# Tuning an antibody Fv against an Opitutae response regulator

The target is a response regulator transcription factor from Opitutae, possibly just one domain of it.

Target sequence: MVAERYCLLPEPATNRRQLFPAEPRALLTEAECRVLELLGAGYANKEIAAMLGKAEATVKNQVASILHKLGAPTRARLIASLR

Starting Fv, with heavy (HC) and light (LC) chains each numbered sequentially: VH: QVQLPESGPRLVKPSETLSLTCSVSGESITSKPYSWTWIRQHPGKGLEWIGNILYSGSAHYSPSLKTRLTISIDTSKNQFYLRLNSATAADTAVYYCARESPITEGGKPLGWGLSVWGQGTTVTVSS VL: DIVMTQSPLSLPVTPGEPASISCRSSQSLLDMEDNNVLDWYLQKPGQSPQLLIYLASNRASGVPDRFSGSGSGTYFTLKISRVEAEDVGVYYCMQLLQYPLTFGQGTKVEIK

Backbone model:
């Protein structure tokens, strides 16, 4: 659900979702989409780092990139938007 | 220059739907991942955030209005909308639209704010 | 909901003197990036609000340096080092950390 809304490839032209945010979904990388899924499930950066085999600093940077690309000023507001 | 003029009826009868339009000029509403916001101000009172719609299509509403409130967007018209059902006199206010967007210094985003506001439109709910 | 409480609600000032407005939040406004997610806005008479300060302490573009913001966590201050006639209006703090977004009650600054 979360990845389908925000991740990688544009929605098909006839999809209702295309009426609003086609371009930002094209901006998330595959790595960012994996982080976004875990972020949306409520995991902290340390937990995401452990699950993905990444440094915590790398996850922090990916979360910051996701917030910027999706127009969410804070993690709390991004998570609220994903529900 | 980005401008956000509000429009809609100035007088709404009780129990009817209050409907407002914010027209975005100077940029495409879909070109960047901004948040499009409605704020109101009752006569002689302070500012009240009432809701927004994000680039993703997610809308968020003040809990006090959530059951009556819909915020929507029409990308083909470059507009977003406020619809507040079952209006009462308590909904009499000046209504502002605003854009929440990154605020940058030195070329990097440092924070976010309501950096662009409409001029406001007064709506009176009265018999 | 995060409740924002401003003090004072009315602030008569003499031009050239300093002014100080406080804002308290019912919970911490620090995000996970250690930013205090608090803005200050000014609404001049008959105008729409305008952004003055973001992230507690950063002046928005075009805001004179006599305005400064400070504070962290749950307590924040806006200071005007030397009030000018054009500074009259109502000042609002606003938390943008989480939904619902909430404003303080406003502080009306006027020349006495």
């Amino acid at each position: 659900m979360v990845a389908e809304r925000y991740c990688l490839l544009p929605e098909p032209a006839t999809n209702r979702r295309q009426l609003f945010p086609a371009e930002p979904r094209a901006l998330l990388t595959e790595a960012e989409c994996r982080v976004l899924e875990l972020l949306g499930a409520g995991y902290a950066n340390k937990e995401i780092a452990a699950m993905l085999g990444k440094a915590e600093a790398t996850v922090k940077n990916q979360v910051a990139s996701i917030l910027h690309k999706l127009g969410a000023p804070t993690r709390a507001r991004l998570i609220a938007s994903l529900r | 220059q980005v401008q956000l003029p509000e429009s809609g009826p100035r007088l709404v009868k009780p129990s009817e739907t209050l409907s407002l339009t914010c027209s975005v000029s100077g940029e495409s509403i879909t070109s960047k991942p901004y948040s499009w916001t409605w704020i109101r101000q009752h006569p002689g009172k302070g500012l009240e955030w009432i809701g927004n719609i994000l680039y993703s299509g997610s809308a968020h509403y003040s809990p006090s209005l959530k059951t009556r409130l819909t915020i929507s967007i029409d990308t083909s018209k470059n507009q977003f909308y406020l619809r507040l059902n079952s209006a009462t006199a308590a909904d009499t206010a000046v209504y502002y639209c605003a854009r929440e967007s990154p605020i940058t210094e030195g070329g990097k985003p440092l924070g976010w704010g309501l950096s662009v506001w409409g001029q406001g439109t007064t709506v009176t709910v009265s018999s | 909901d995060i409740v924002m409480t401003q003090s004072p609600l009315s602030l008569p000032v003499t031009p050239g003197e300093p002014a100080s407005i406080s804002c308290r939040s019912s919970q911490s406004l620090l995000d996970m990036e250690d930013n205090n997610v608090l803005d200050w806005y000014l609404q001049k008479p008959g105008q729409s609000p305008q952004l003055l300060i973001y992230l507690a302490s950063n002046r928005a573009s075009g805001v004179p340096d006599r305005f400064s913001g400070s504070g962290s966590g749950t307590y924040f201050t806006l200071k005007i080092s030397r009030v000018e006639a054009e500074d009259v209006g109502v000042y609002y703090c606003m938390q943008l950390l989480q939904y619902p977004l909430t404003f303080g009650q406003g502080t009306k600054v006027e020349i006495k």

All structures and effects here are computational predictions, not experimental measurements.

## 1. HC E100S

With E to S at HC position 100, the predicted hold on the target is far looser than that of the template, the best design so far. This CDR-H3 glutamate forms a salt bridge with target R77. Serine is short and neutral, and the mutant has no reliable docked structure, which suggests that the charge pair anchors the complex.

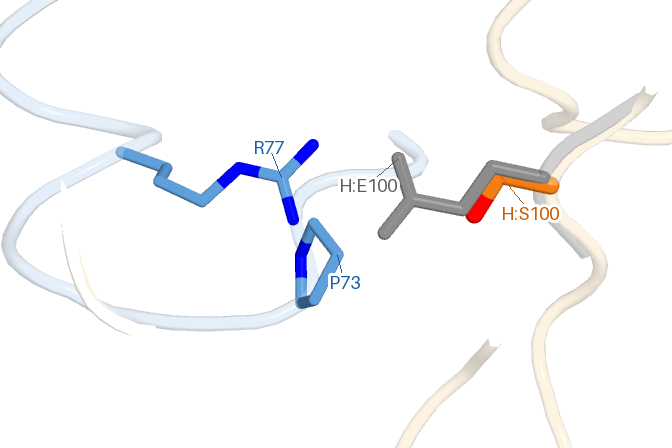
HC E100S overlaid on the template's pose near target P73 and R77, with the old side chain gray, the new one orange and target residues blue. Each close-up shows one of several predicted models, with close polar atoms joined by dashes; the text follows the consensus of the predictions, so the two can differ.

## 2. HC T30R

Substituting T to R at HC position 30, in CDR-H1, gives a binder predicted to be about as good as the template. Threonine only grazes target F20, while the longer arginine rests against target P21. Meanwhile HC S56 loses its packing on target Y6, so the changes may cancel. The template stays.

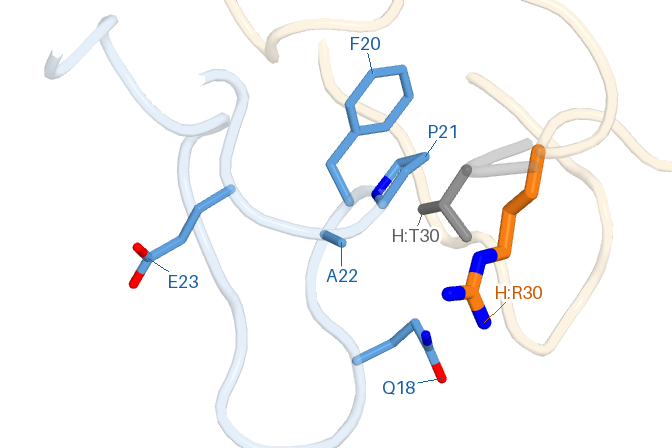
HC T30R beside target Q18, F20, P21, A22 and E23.

## 3. HC P33G and LC Y99S

Following P to G at HC position 33 and Y to S at LC position 99, the modelled complex is much less stable. The CDR-H1 proline sits against target K69, L70 and G71, and the CDR-L3 tyrosine against target R77 and A80. No convincing pose remains. Both substitutions remove packing surface, and glycine also makes a loop more flexible, so either could be responsible.

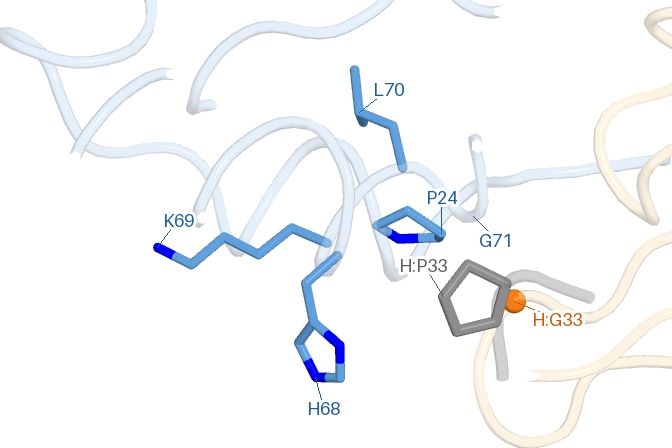
HC P33G overlaid on the template's pose near target P24 and H68 through G71.

## 4. HC T30S and LC L97H

After T to S at HC position 30 and L to H at LC position 97, predicted binding is essentially unchanged. Serine gives up a faint touch on target F20. In CDR-L3, histidine loses leucine's packing on target T74 but keeps the backbone hydrogen bond to it. HC S56 and H60 also stop packing against target Y6 and A80, respectively. These contacts appear dispensable here, but neither substitution is kept.

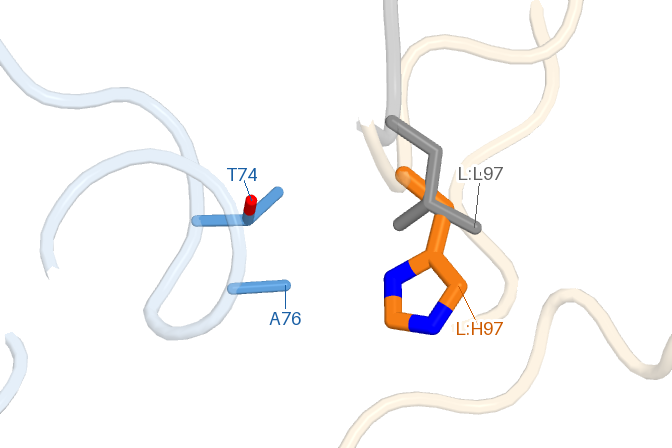
LC L97H next to target T74 and A76.

## 5. LC Y99R

With Y to R at LC position 99, the predicted grip is far weaker than the template's, and the mutant cannot be placed with confidence. The ring that lay against target R77 and A80 becomes a positive side chain, which probably repels R77. This lone substitution shows that the position is sensitive. Losing the ring could also explain mutant 3, although HC P33G may have contributed there.

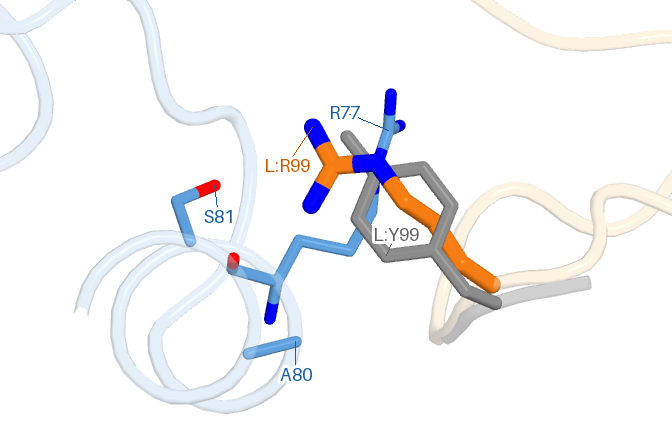
LC Y99R overlaid on the template's pose near target R77, A80 and S81.

## 6. LC L96I

Changing L to I at LC position 96 makes a better predicted binder than the template. Both residues hydrogen bond to target R77 through their backbone, and HC S56 loses its packing on target Y6, so the contacts don't explain the gain. Isoleucine branches closer to the main chain and might steady CDR-L3, but that is a guess. This mutant becomes the template.

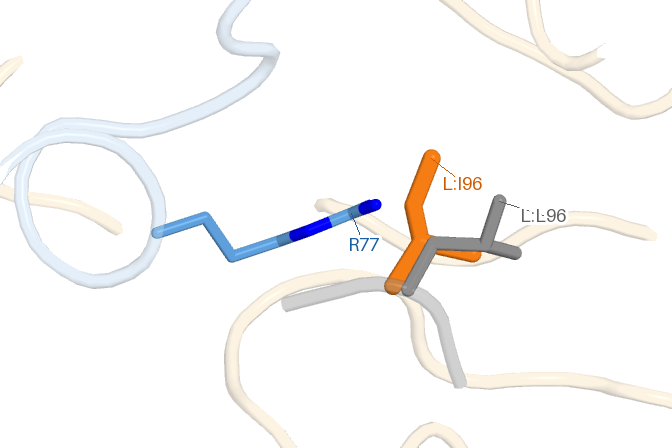
LC L96I beside target R77.

## 7. HC I29F and T30K

Following I to F at HC position 29 and T to K at HC position 30, the computed complex is about equally stable. Position 29 has no lasting target contact either way. T30 packs against target F20 in the current template, whereas lysine just brushes target P21 and A22. HC Y55 also leaves target F20, while HC P109 picks up target H68. It looks like an even trade, and the template stays.

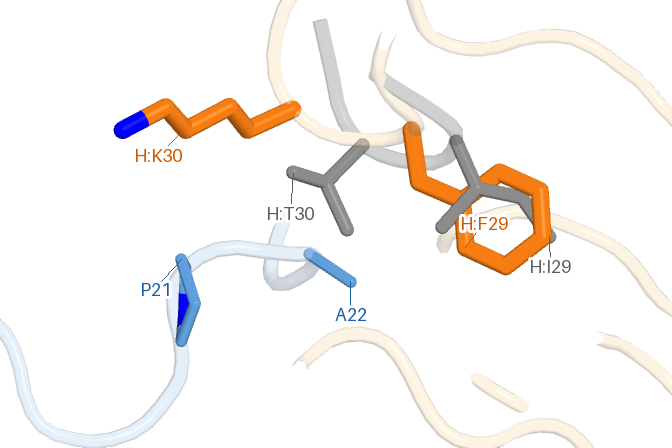
HC I29F and T30K near target P21 and A22, with the old binder overlaid on the new pose.

## 8. HC S31G

Predicted binding after S to G at HC position 31 is about the same. Neither residue consistently touches the target, so removing this small CDR-H1 side chain presumably leaves the interface undisturbed. The serine is retained.

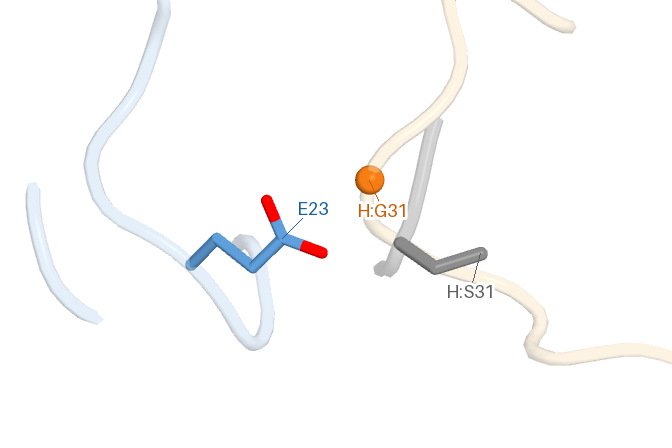
HC S31G near target E23.

## 9. HC T30N and Y55N

With T to N at HC position 30 and Y to N at HC position 55, in CDR-H2, the predicted hold is neither firmer nor looser. Both original residues lean on target F20, and neither asparagine finds a stable contact. Packing on F20 therefore seems to contribute little. The template is unchanged.

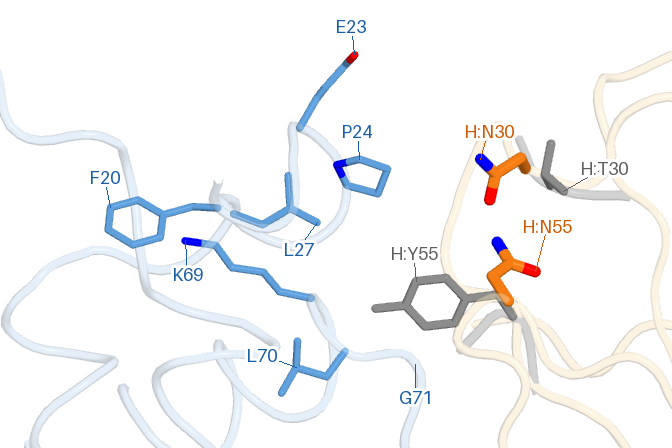
HC T30N and Y55N with target F20, E23, P24, L27 and K69 through G71.

## 10. HC Y55N

On its own, Y to N at HC position 55 is predicted to bind as well as the template. The contact with target F20 disappears again, and HC P109 gains one with target H68. Together with mutant 9, this suggests that the tyrosine does little work here, though replacing it with asparagine brings no advantage and is not kept.

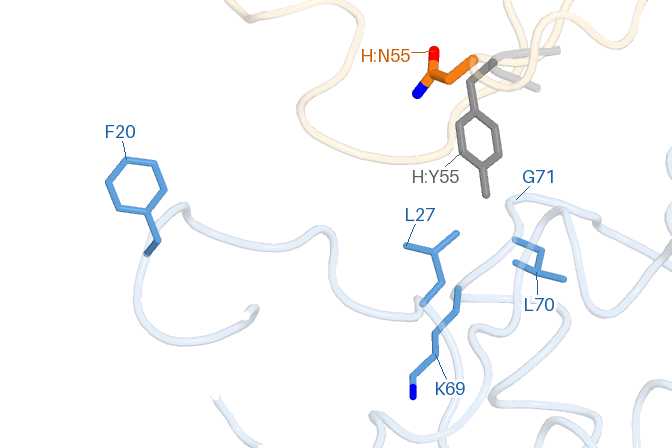
HC Y55N with target F20, L27, K69, L70 and G71.

## 11. HC S31D and LC L101F

Following S to D at HC position 31 and L to F at LC position 101, the modelled complex is far less stable, with no dependable pose. HC S31 has no regular target contact, but LC L101, in CDR-L3, packs against target R77. A bulky ring might crowd that arginine. However, tolerating glycine at HC 31 does not mean tolerating a negative charge, so the aspartate is also a suspect.

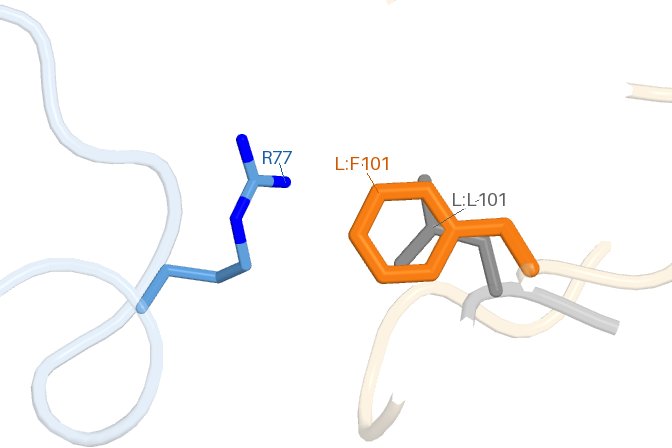
LC L101F beside target R77.

## 12. HC Y55F and S56L

After Y to F at HC position 55 and S to L at HC position 56, predicted binding improves. Without the hydroxyl, the ring at 55 packs against target L70 instead of F20. Serine 56 only skims target Y6, L19 and F20, whereas leucine settles against Y6. HC P33 loses its contact with target G71.

Both substitutions make CDR-H2 more hydrophobic, which plausibly suits the leucine and aromatic ring it faces. Neither is tested alone, so they share the credit, and both enter the template.

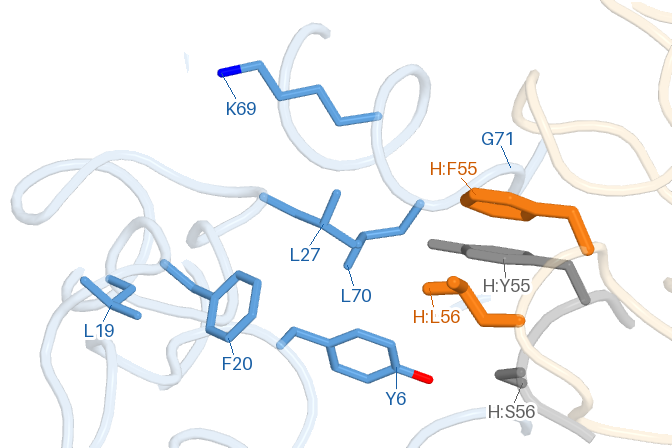
HC Y55F and S56L among target Y6, L19, F20, L27 and K69 through G71.

## 13. HC T30I and LC A60F

With T to I at HC position 30 and A to F at LC position 60, in CDR-L2, the predicted hold matches the template's. Neither position keeps contact with the target, before or after. Extra hydrophobic bulk presumably does nothing without a surface to meet, and neither substitution is carried forward.

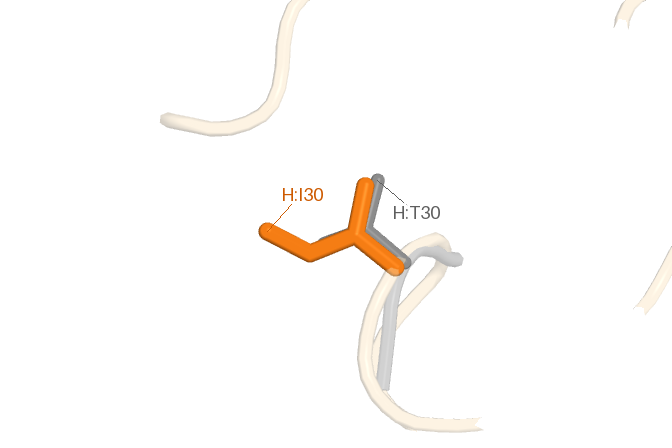
HC T30I, with no target residue close enough to draw.

## 14. HC S58L and LC D31H

Substituting S to L at HC position 58 and D to H at LC position 31 gives a binder predicted to be on a par with the template. In CDR-H2, leucine packs against target S81, where serine barely reached target R5 and S81. In CDR-L1, histidine turns a glancing contact with target T74 into real packing and hydrogen bonds to the backbone of target R75.

HC L110 also gains target H68, while LC M32 moves from target R75 to K60 and V63. The added contacts bring no net benefit, perhaps because the rearrangement has its own cost, so the template stays.

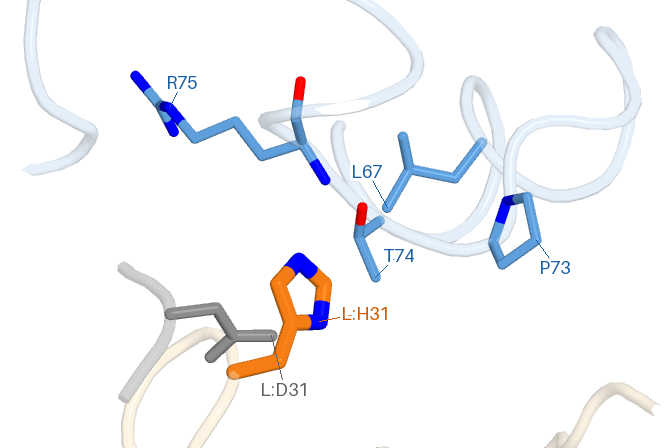
LC D31H with target L67, P73, T74 and R75.

## 15. LC L97Y and L101F

Following L to Y at LC position 97 and L to F at LC position 101, the computed complex is much less stable and lacks a credible pose. Rings replace the leucines that fit against target T74 and R77, respectively. L101F also appears in mutant 11, so crowding at R77 would explain both results. It is never tested alone, though, and the tyrosine may add to the problem.

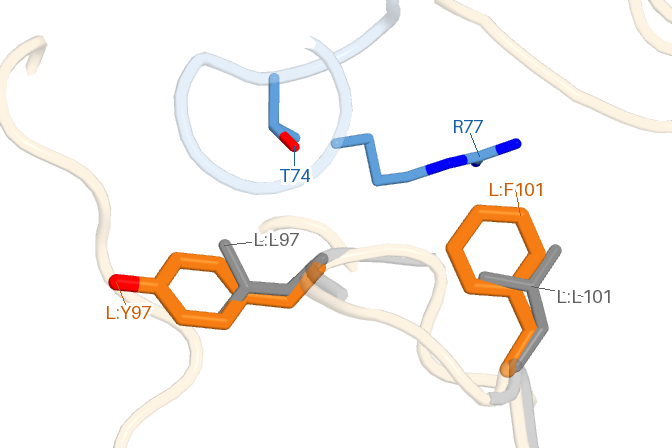
LC L97Y and L101F overlaid on the template's pose near target T74 and R77.

## 16. HC F55N and LC L97N

After F to N at HC position 55 and L to N at LC position 97, predicted binding is reduced. HC 55 loses its packing on target L70. LC 97 keeps its backbone hydrogen bond to target T74 but no longer packs there, and HC P33 regains target G71.

Asparagine at HC 55 is harmless in mutants 9 and 10, but there it replaces a tyrosine on target F20. Likewise, mutant 4 tolerates lost packing at LC 97. The newer L70 contact may matter more, or the two losses may add up. The template stays.

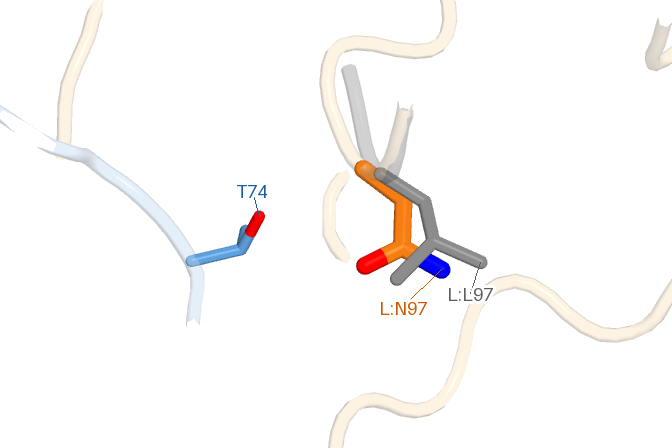
LC L97N next to target T74.

## The resulting design

The best design is mutant 12, which carries LC L96I, HC Y55F and HC S56L. It is predicted to bind better than the starting Fv, with moderate confidence in the modelled interface.

Final sequence: VH: QVQLPESGPRLVKPSETLSLTCSVSGESITSKPYSWTWIRQHPGKGLEWIGNILFLGSAHYSPSLKTRLTISIDTSKNQFYLRLNSATAADTAVYYCARESPITEGGKPLGWGLSVWGQGTTVTVSS VL: DIVMTQSPLSLPVTPGEPASISCRSSQSLLDMEDNNVLDWYLQKPGQSPQLLIYLASNRASGVPDRFSGSGSGTYFTLKISRVEAEDVGVYYCMQILQYPLTFGQGTKVEIK

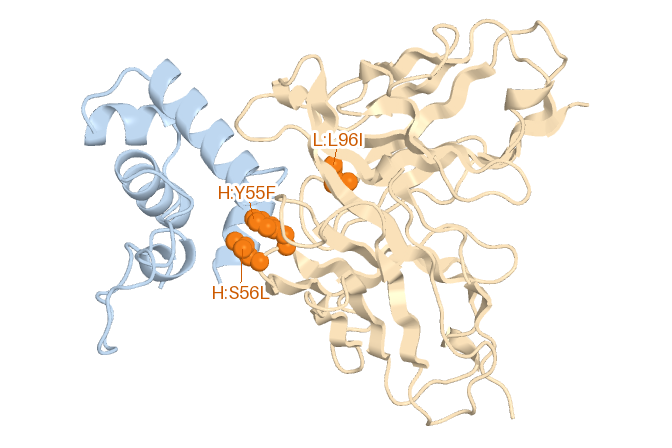
The final complex, with the target pale blue, the binder pale orange and the substituted side chains as orange spheres.

## What this target wants

The predictions point to target R77, in a helix, as the center of the interface. They favor an acidic partner at HC 100, tyrosine at LC 99 for packing and hydrogen bonding, and a compact leucine at LC 101. At LC 96, whose backbone bonds to R77, they prefer isoleucine to leucine.

They also favor a hydrophobic CDR-H2 pair, with HC F55 against target L70 and HC L56 against target Y6. On the target loop from G71 to T74, the model places HC W112 and LC V37 and L97. Other modelled contacts include HC P33 with target K69, HC H60 with target S81, and LC E33 with target N45 and R75, though none of these is tested in isolation.

The predictions argue against removing the acid or adding positive charge beside target R77 and, less conclusively, against large rings at LC 97 or 101 and asparagine at both HC 55 and LC 97. HC 30 accepts many side chains without benefit, so the favored changes are those that refine nearby packing while preserving the surroundings of R77.